The target is an Frd2 domain-containing protein.

Target sequence: METGKTYVLDPAAKKRFIADCPDDNSRMVKLMEQHGSSFKVLDMCYIDGDYFVEKVEMKDGTILDSMDDADEYFELAEGEFRHFLEVDEDAPVVDTQTIHVQVNHKNAAEVIALIKATFGI

Starting binder sequence: PPSAVPESPLYRRARALLSRYVERWGDHPDIPFLFIEVFPLPGGKVEIEIILEVPPGRGRKAIRELISLIAEILL

All structures here are generated by modelling, and every effect on binding is predicted from them, not measured.

## Candidate 1: E53Y

Binder E53 sits on the binder's second strand and rests against target T96. The predicted effect of E53Y on binding is essentially nil, and the starting design stays. Tyrosine keeps T96 and also reaches target T98, but covering more of this threonine pair seems to earn little.

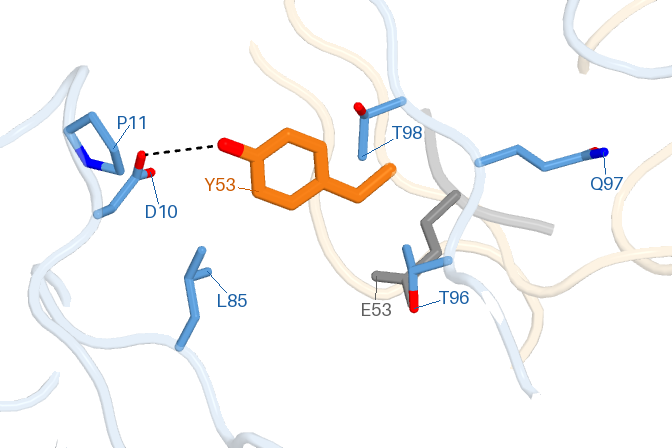
E53Y near target T96, Q97 and T98, with the old side chain in gray, the new one in orange and the target's residues in blue. Only one of the repeated predictions is pictured each time, with dashes for its possible hydrogen bonds; the text goes by what most predictions agree on, which may be fewer bonds.

## Candidate 2: K45D

Binder K45, early in the same strand, lies against H105 in a target loop. With K45D installed, the binder is expected to bind about equally well, so the mutation is dropped. Aspartate hydrogen-bonds to H105, and binder E53 picks up target T98. The site appears to tolerate either charge.

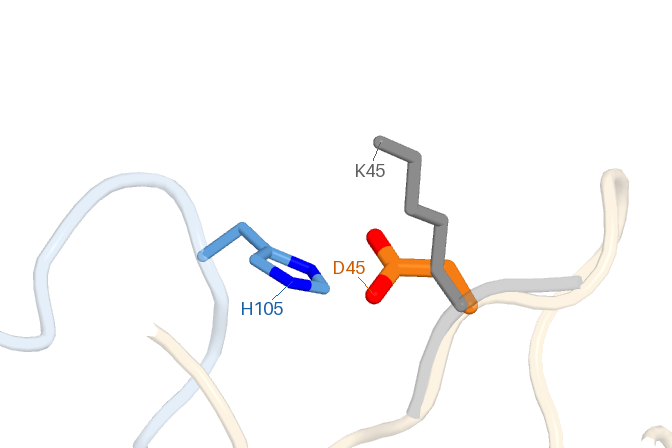
K45D beside target H105.

## Candidate 3: E47Q

Binder E47, on the second strand, touches target Q102 and N104 and hydrogen-bonds to the latter. Versus the starting design, the E47Q variant is predicted to be an equally good binder and is not kept. Glutamine hydrogen-bonds to both target residues, while binder E49 loses its bond to Q102. This looks like an even trade, and these neutral amides probably have no need of a charged partner.

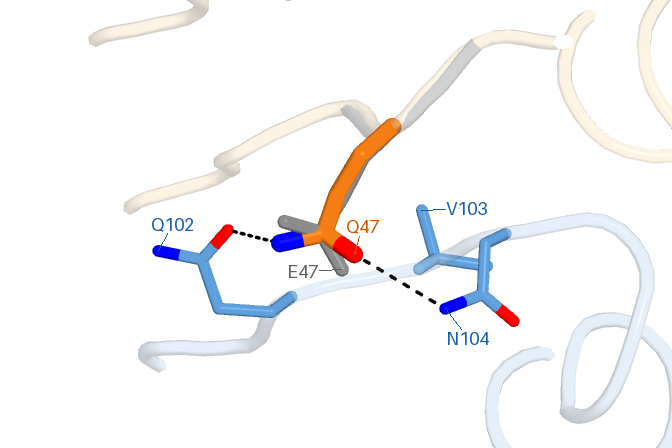
E47Q with target Q102, V103 and N104.

## Candidate 4: E49Q

Further along the strand, binder E49 hydrogen-bonds to target H100 and Q102 and lies against Q102. With E49Q, predicted affinity stays put, and the design is unchanged. Glutamine retains the H100 bond and still touches Q102, though without bonding to it; binder P55 also meets target V94. Neither the charge nor the Q102 bond seems essential.

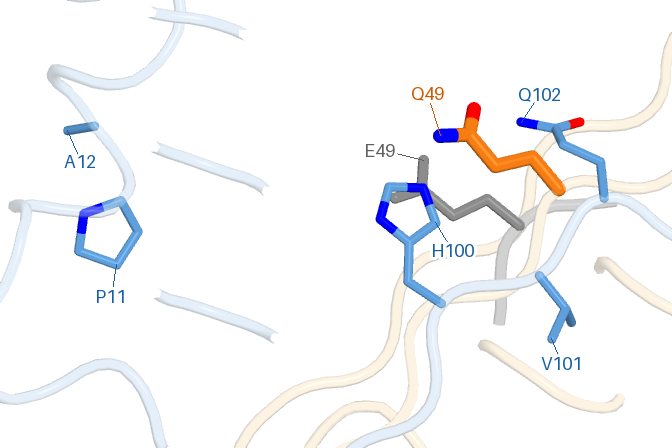
E49Q with target H100, V101 and Q102.

## Candidate 5: I50V

Binder I50 pairs with V101 of the target's strand through a backbone hydrogen bond. The computed effect of I50V on binding is neutral, so isoleucine stays. Valine preserves the pairing, probably because it is also a β-branched hydrophobic residue well suited to a strand.

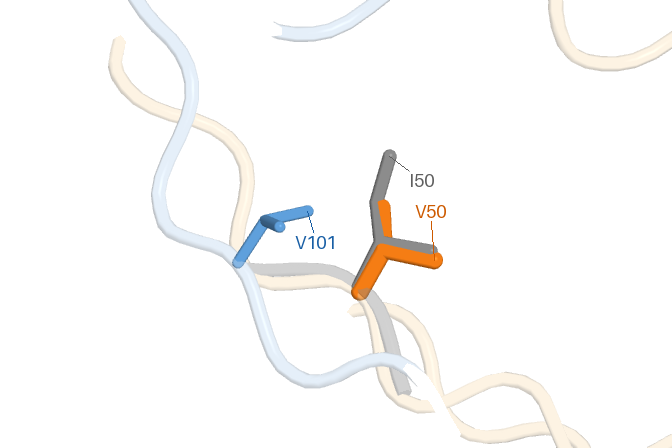
I50V opposite target V101.

## Candidate 6: I48M

Binder I48, on the same face of the strand, meets target V103 through both a backbone hydrogen bond and its side chain. With I48M in place, the binder is modelled as equivalent, and the mutation is set aside. Methionine keeps both interactions, suggesting that a flexible hydrophobic chain serves as well here. Elsewhere, binder L74 gains a backbone hydrogen bond to target H105, while binder E47 loses its contact with target Q102 and binder E49 its bond to that residue.

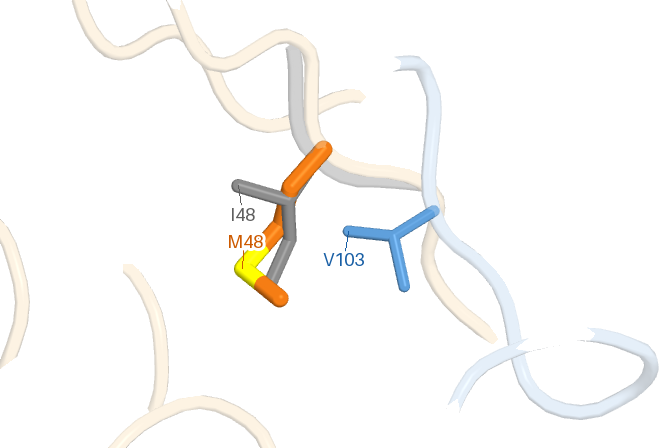
I48M opposite target V103.

## Candidate 7: P56V

Binder P56 lies in the loop just past the second strand, against target D95. Versus the starting design, the P56V variant is predicted to be the stronger binder, and it becomes the best design so far. Valine contacts target Q97; binder E53 also gains target T98, and binder E49 gives up its bond to target Q102. Proline has no backbone NH to donate, whereas valine has one and favors an extended shape, so the mutation may let the strand pairing run further.

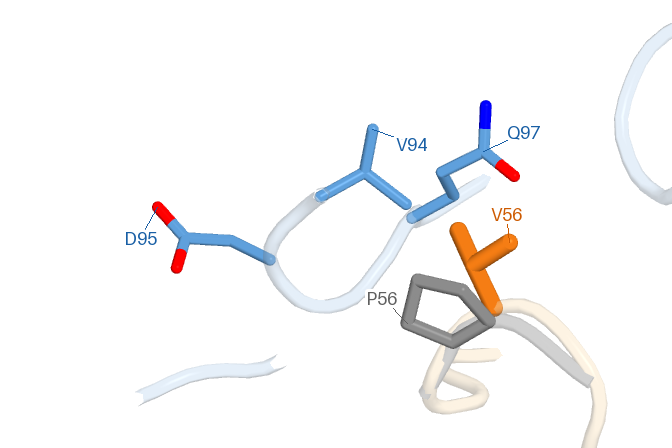
P56V with target V94, D95 and Q97.

## Candidate 8: I70F

Binder I70, on the second helix, sits against I112 of the target's C-terminal helix. With I70F, affinity is expected to decrease, so isoleucine remains. Phenylalanine touches target V103 and I115 as well as I112, and binder L74 settles against target H105. The added contacts do not explain the loss, though the rigid ring may crowd the space between the target's strand and helix.

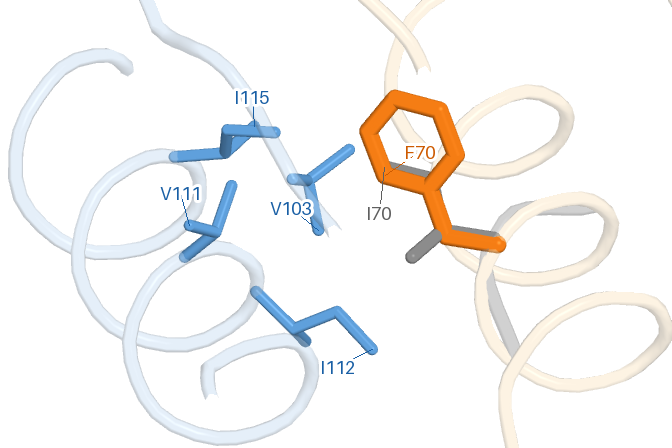
I70F among target V103, V111, I112 and I115.

## Candidate 9: P55L

Binder P55 ends the second strand and touches target T96. The predicted effect of P55L on binding is favorable, and it joins P56V in the best design so far. Leucine lies against target V94 instead, and binder L74 contacts target H105. A hydrophobic partner plausibly suits V94, and removing another proline may also relax the end of the strand.

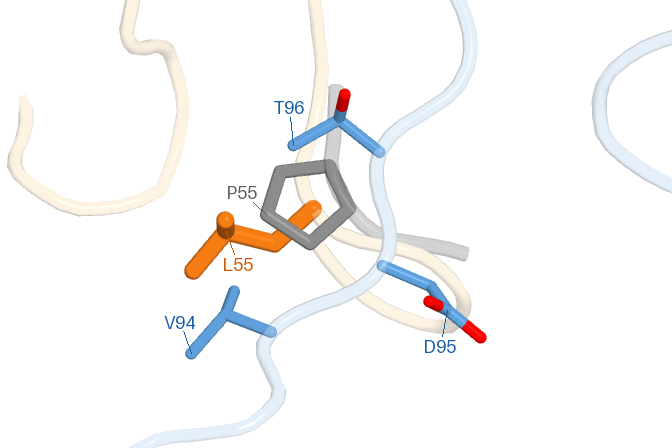
P55L with target V94, D95 and T96.

## Candidate 10: E47W, L55Q, R58S, I63L

On the binder's second strand, E47 touches target Q102 and bonds to N104, while L55 meets target V94. Binder loop residue R58 has no lasting target contact, and binder I63, on the second helix, rests on target F119 and I121. With E47W, L55Q, R58S and I63L installed, the binder is predicted to be inferior, and none is carried forward.

Tryptophan keeps Q102 but loses N104 and its hydrogen bond. Q55 and L63 keep their predecessors' partners, and S58 stays off the target. Binder I67 gains target I121, but binder E49 and L52 no longer lie against target Q102 and I99, respectively. The lost bond or a polar residue beside V94 could contribute, but no single mutation can be blamed.

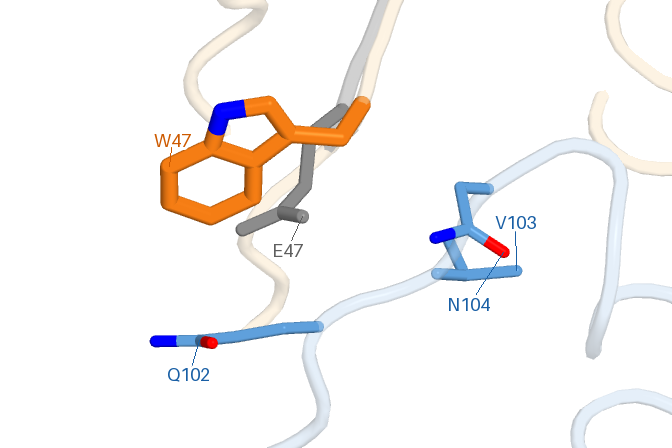
E47W with target Q102, V103 and N104.

## Candidate 11: G59A

Binder G59, in the loop before the second helix, has no consistent contact with the target. Versus the best design so far, the G59A variant is predicted to bind equally well and is not adopted. Alanine makes no regular contact either, so the loop seems simply to accommodate its methyl group.

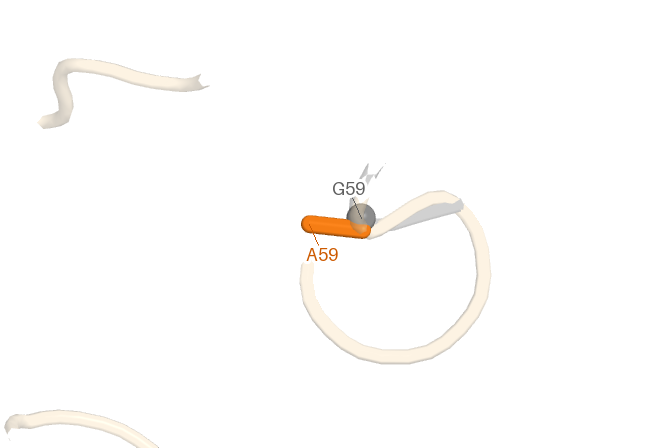
G59A, with no target residue near enough to be drawn.

## Candidate 12: I50Y

In the best design so far, binder I50 both pairs with the backbone of target V101 and leans on that residue from the middle of the second strand. With I50Y, predicted affinity falls sharply, and the mutation is discarded. The binder shifts on the target, tyrosine only grazes target V103, the V101 interactions disappear, and binder L52 stops resting against target I99. Since valine is tolerated here, the likely problem is a large, polar-tipped ring that does not fit where the two strands meet.

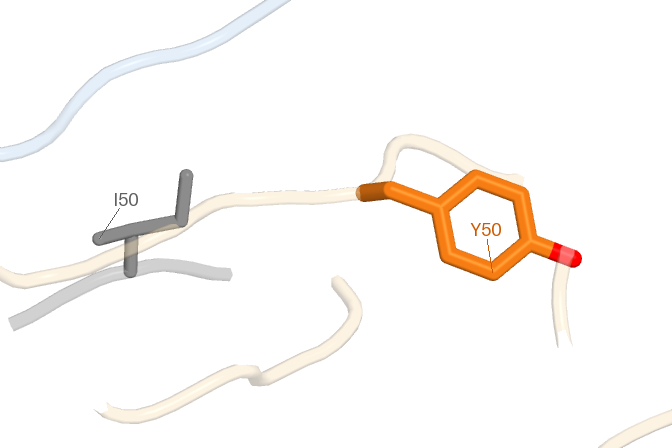
I50Y, with no target residue close enough to be shown.

## Candidate 13: P1G, A4R, I63V, A71E

Binder P1 and A4 lie in the N-terminal loop and have no regular target contact. On the binder's second helix, I63 meets target F119 and I121, and A71 just brushes target I112. The combined effect of P1G, A4R, I63V and A71E on binding is predicted to be favorable, and all four enter the best design so far.

G1 and R4 remain off the target, and V63 keeps both hydrophobic partners. E71 now lies against I112, perhaps through the nonpolar stem of its side chain, while binder L74 loses target H105. Fuller coverage of I112 is a possible explanation, but the mutations come together and none can take the credit alone.

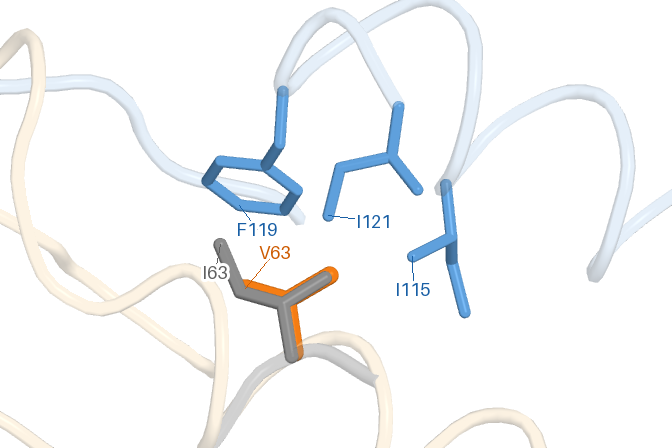
I63V with target I115, F119 and I121.

## Candidate 14: L52Y

Binder L52, on the second strand, forms a backbone hydrogen bond with target I99 and nestles against I99 and F119. With L52Y installed, the binder is expected to be weaker, so leucine stays. Tyrosine retains all these interactions; binder L74 regains target H105 and binder E53 loses target T98. The contacts give no clear cause, but a bulkier side chain with a hydroxyl may suit this hydrophobic spot less well.

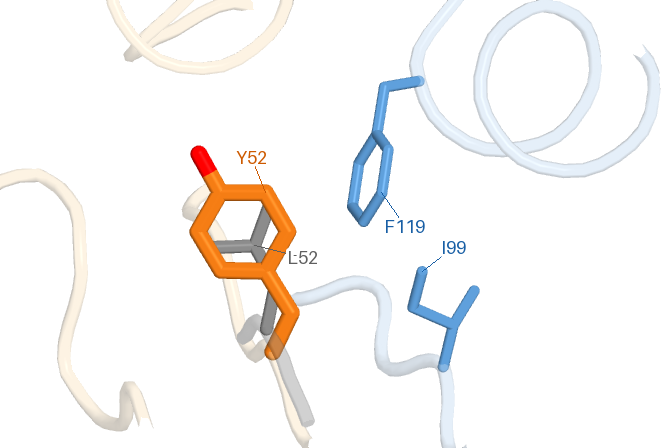
L52Y against target I99 and F119.

## Candidate 15: E47D

Binder E47 still lies along target Q102 and N104, with a hydrogen bond to N104. Versus the best design so far, the E47D variant is computed to be an equally good binder and is not retained. The shorter aspartate gives up the close side-chain fit but keeps the bond. Glutamine also keeps it at no predicted cost, whereas the tryptophan-containing candidate does not, hinting that the bond is the useful part.

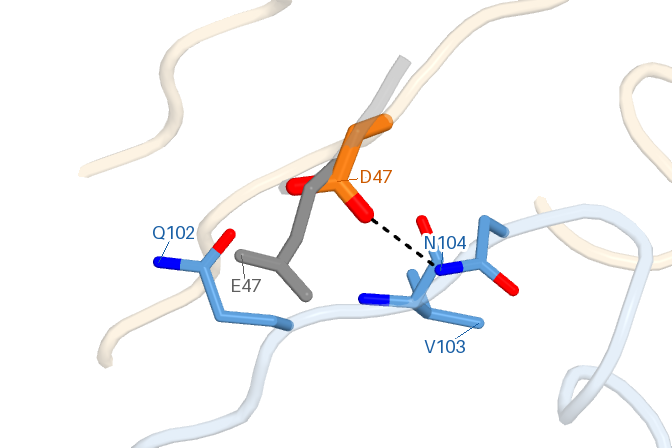
E47D with target Q102, V103 and N104.

## Candidate 16: G26D

Binder G26, on the first helix, hydrogen-bonds through its backbone to K15 on a target helix. With G26D, affinity is predicted to hold steady, and glycine is kept. Aspartate has no stable target contact, so it forms no lasting salt bridge with the lysine. The lost bond appears to be peripheral.

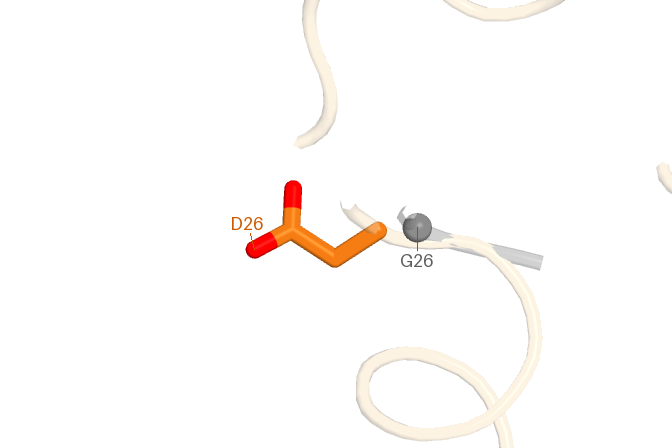
G26D, with no target residue within drawing range.

## Candidate 17: K45M

At this point, binder K45 both touches and hydrogen-bonds to target H105 from the second strand. The modelled effect of K45M on binding is negligible, and the mutation is left out. Methionine touches H105 without the bond, and binder L74 also contacts it. With positive, negative and nonpolar residues faring alike, position 45 seems undemanding.

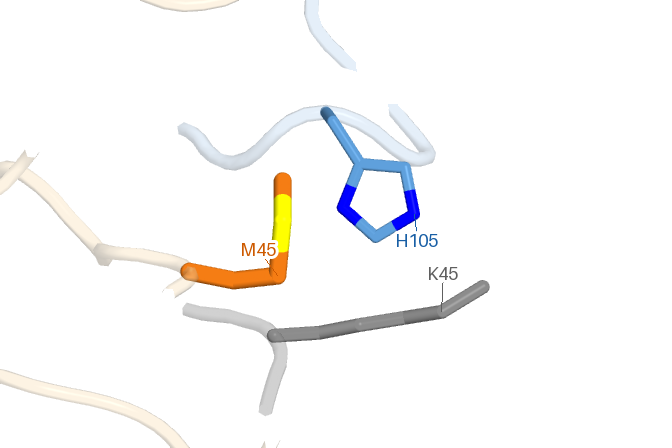
K45M beside target H105.

## Candidate 18: E49L, I51V, L52R, L55M

All these positions lie on the binder's second strand. E49 bonds to target H100 and touches Q102, I51 rests on target H100, L52 meets target I99 and F119, and L55 meets target V94. With E49L, I51V, L52R and L55M installed, the binder is predicted to be far inferior, and the set is dropped.

L49 loses the hydrogen bond and only skims target H100, V101 and Q102, while V51, R52 and M55 keep the previous partners. Binder K45 loses its bond to target H105, binder E53 its contact with target T98, and binder R60 its bond to the backbone of target G120. Arginine's charge between hydrophobic I99 and F119 is a plausible cause, in keeping with the L52Y result, but it is not tested alone.

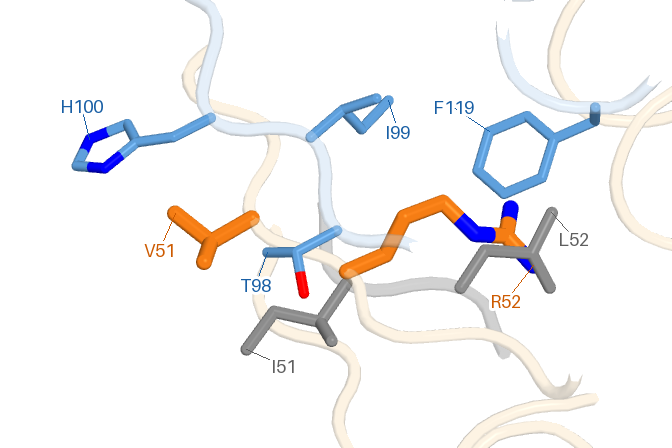
L52R and I51V with target T98, I99, H100 and F119.

## Candidate 19: F35L

Binder F35, on the first strand, makes only glancing contact with K30 on a target helix. Versus the best design so far, the F35L variant is predicted to bind equally well, so phenylalanine stays. Leucine has no persistent target contact, while binder E49 comes to lie against target H100 and regains its bond to Q102. The ring probably adds little to the interface.

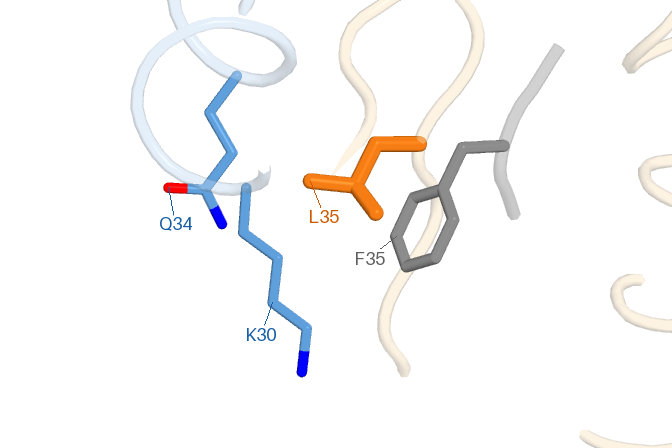
F35L near target K30 and Q34.

## The final design

The best design overall is candidate 13, which carries P1G, A4R, P55L, P56V, I63V and A71E. It is predicted to bind far better than the starting design, and its interface is modelled with confidence.

Final binder sequence: GPSRVPESPLYRRARALLSRYVERWGDHPDIPFLFIEVFPLPGGKVEIEIILEVLVGRGRKAVRELISLIEEILL

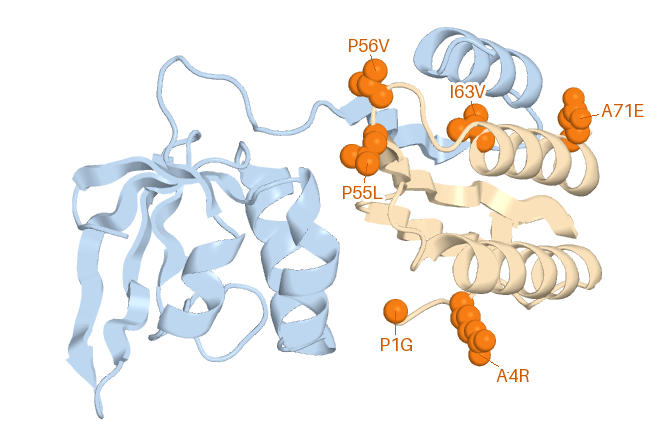
The whole final complex, with the target in pale blue, the binder in pale orange and the side chains that differ from the start as orange spheres.

## What this target wants from a binder

The predictions favor a binder that pairs with the target's exposed strand. Binder I48, I50, L52, V54 and V56 make backbone hydrogen bonds with target V103, V101, I99, Q97 and D95, respectively. The V56 bond is absent from the starting design, and replacing the prolines at binder 55 and 56 with leucine and valine gives the two predicted gains traceable to single mutations.

One face of this binder strand does best with aliphatic side chains: isoleucine or methionine at 48, isoleucine or valine at 50, and leucine at 52. On the other face, the predictions favor polar residues at binder 47 and 49 that can hydrogen-bond to target N104 and H100, and a charge is not required. Binder 45 and 53 are more permissive, although E53 forms a salt bridge with target K14 in the final model, near the like-charged target E33.

The binder's second helix covers the target's C-terminal helix and tail with mostly aliphatic residues. Binder V63 meets target F119 and I121, binder I67 meets target I112, I115 and K116, binder I70 and E71 flank target I112, and binder L74 and L75 reach target A108. To one side, binder P32 and F33 touch target P11, K14 and I18, a patch whose importance these mutations leave untested.

The predictions disfavor tyrosine at binder 50 most clearly, and also tyrosine at 52 and phenylalanine at 70. Arginine at binder 52 and tryptophan at 47 are suspect, though seen only in combinations. Extra contacts alone do not raise predicted affinity here; side chains that fit compactly and keep the strands paired fare best.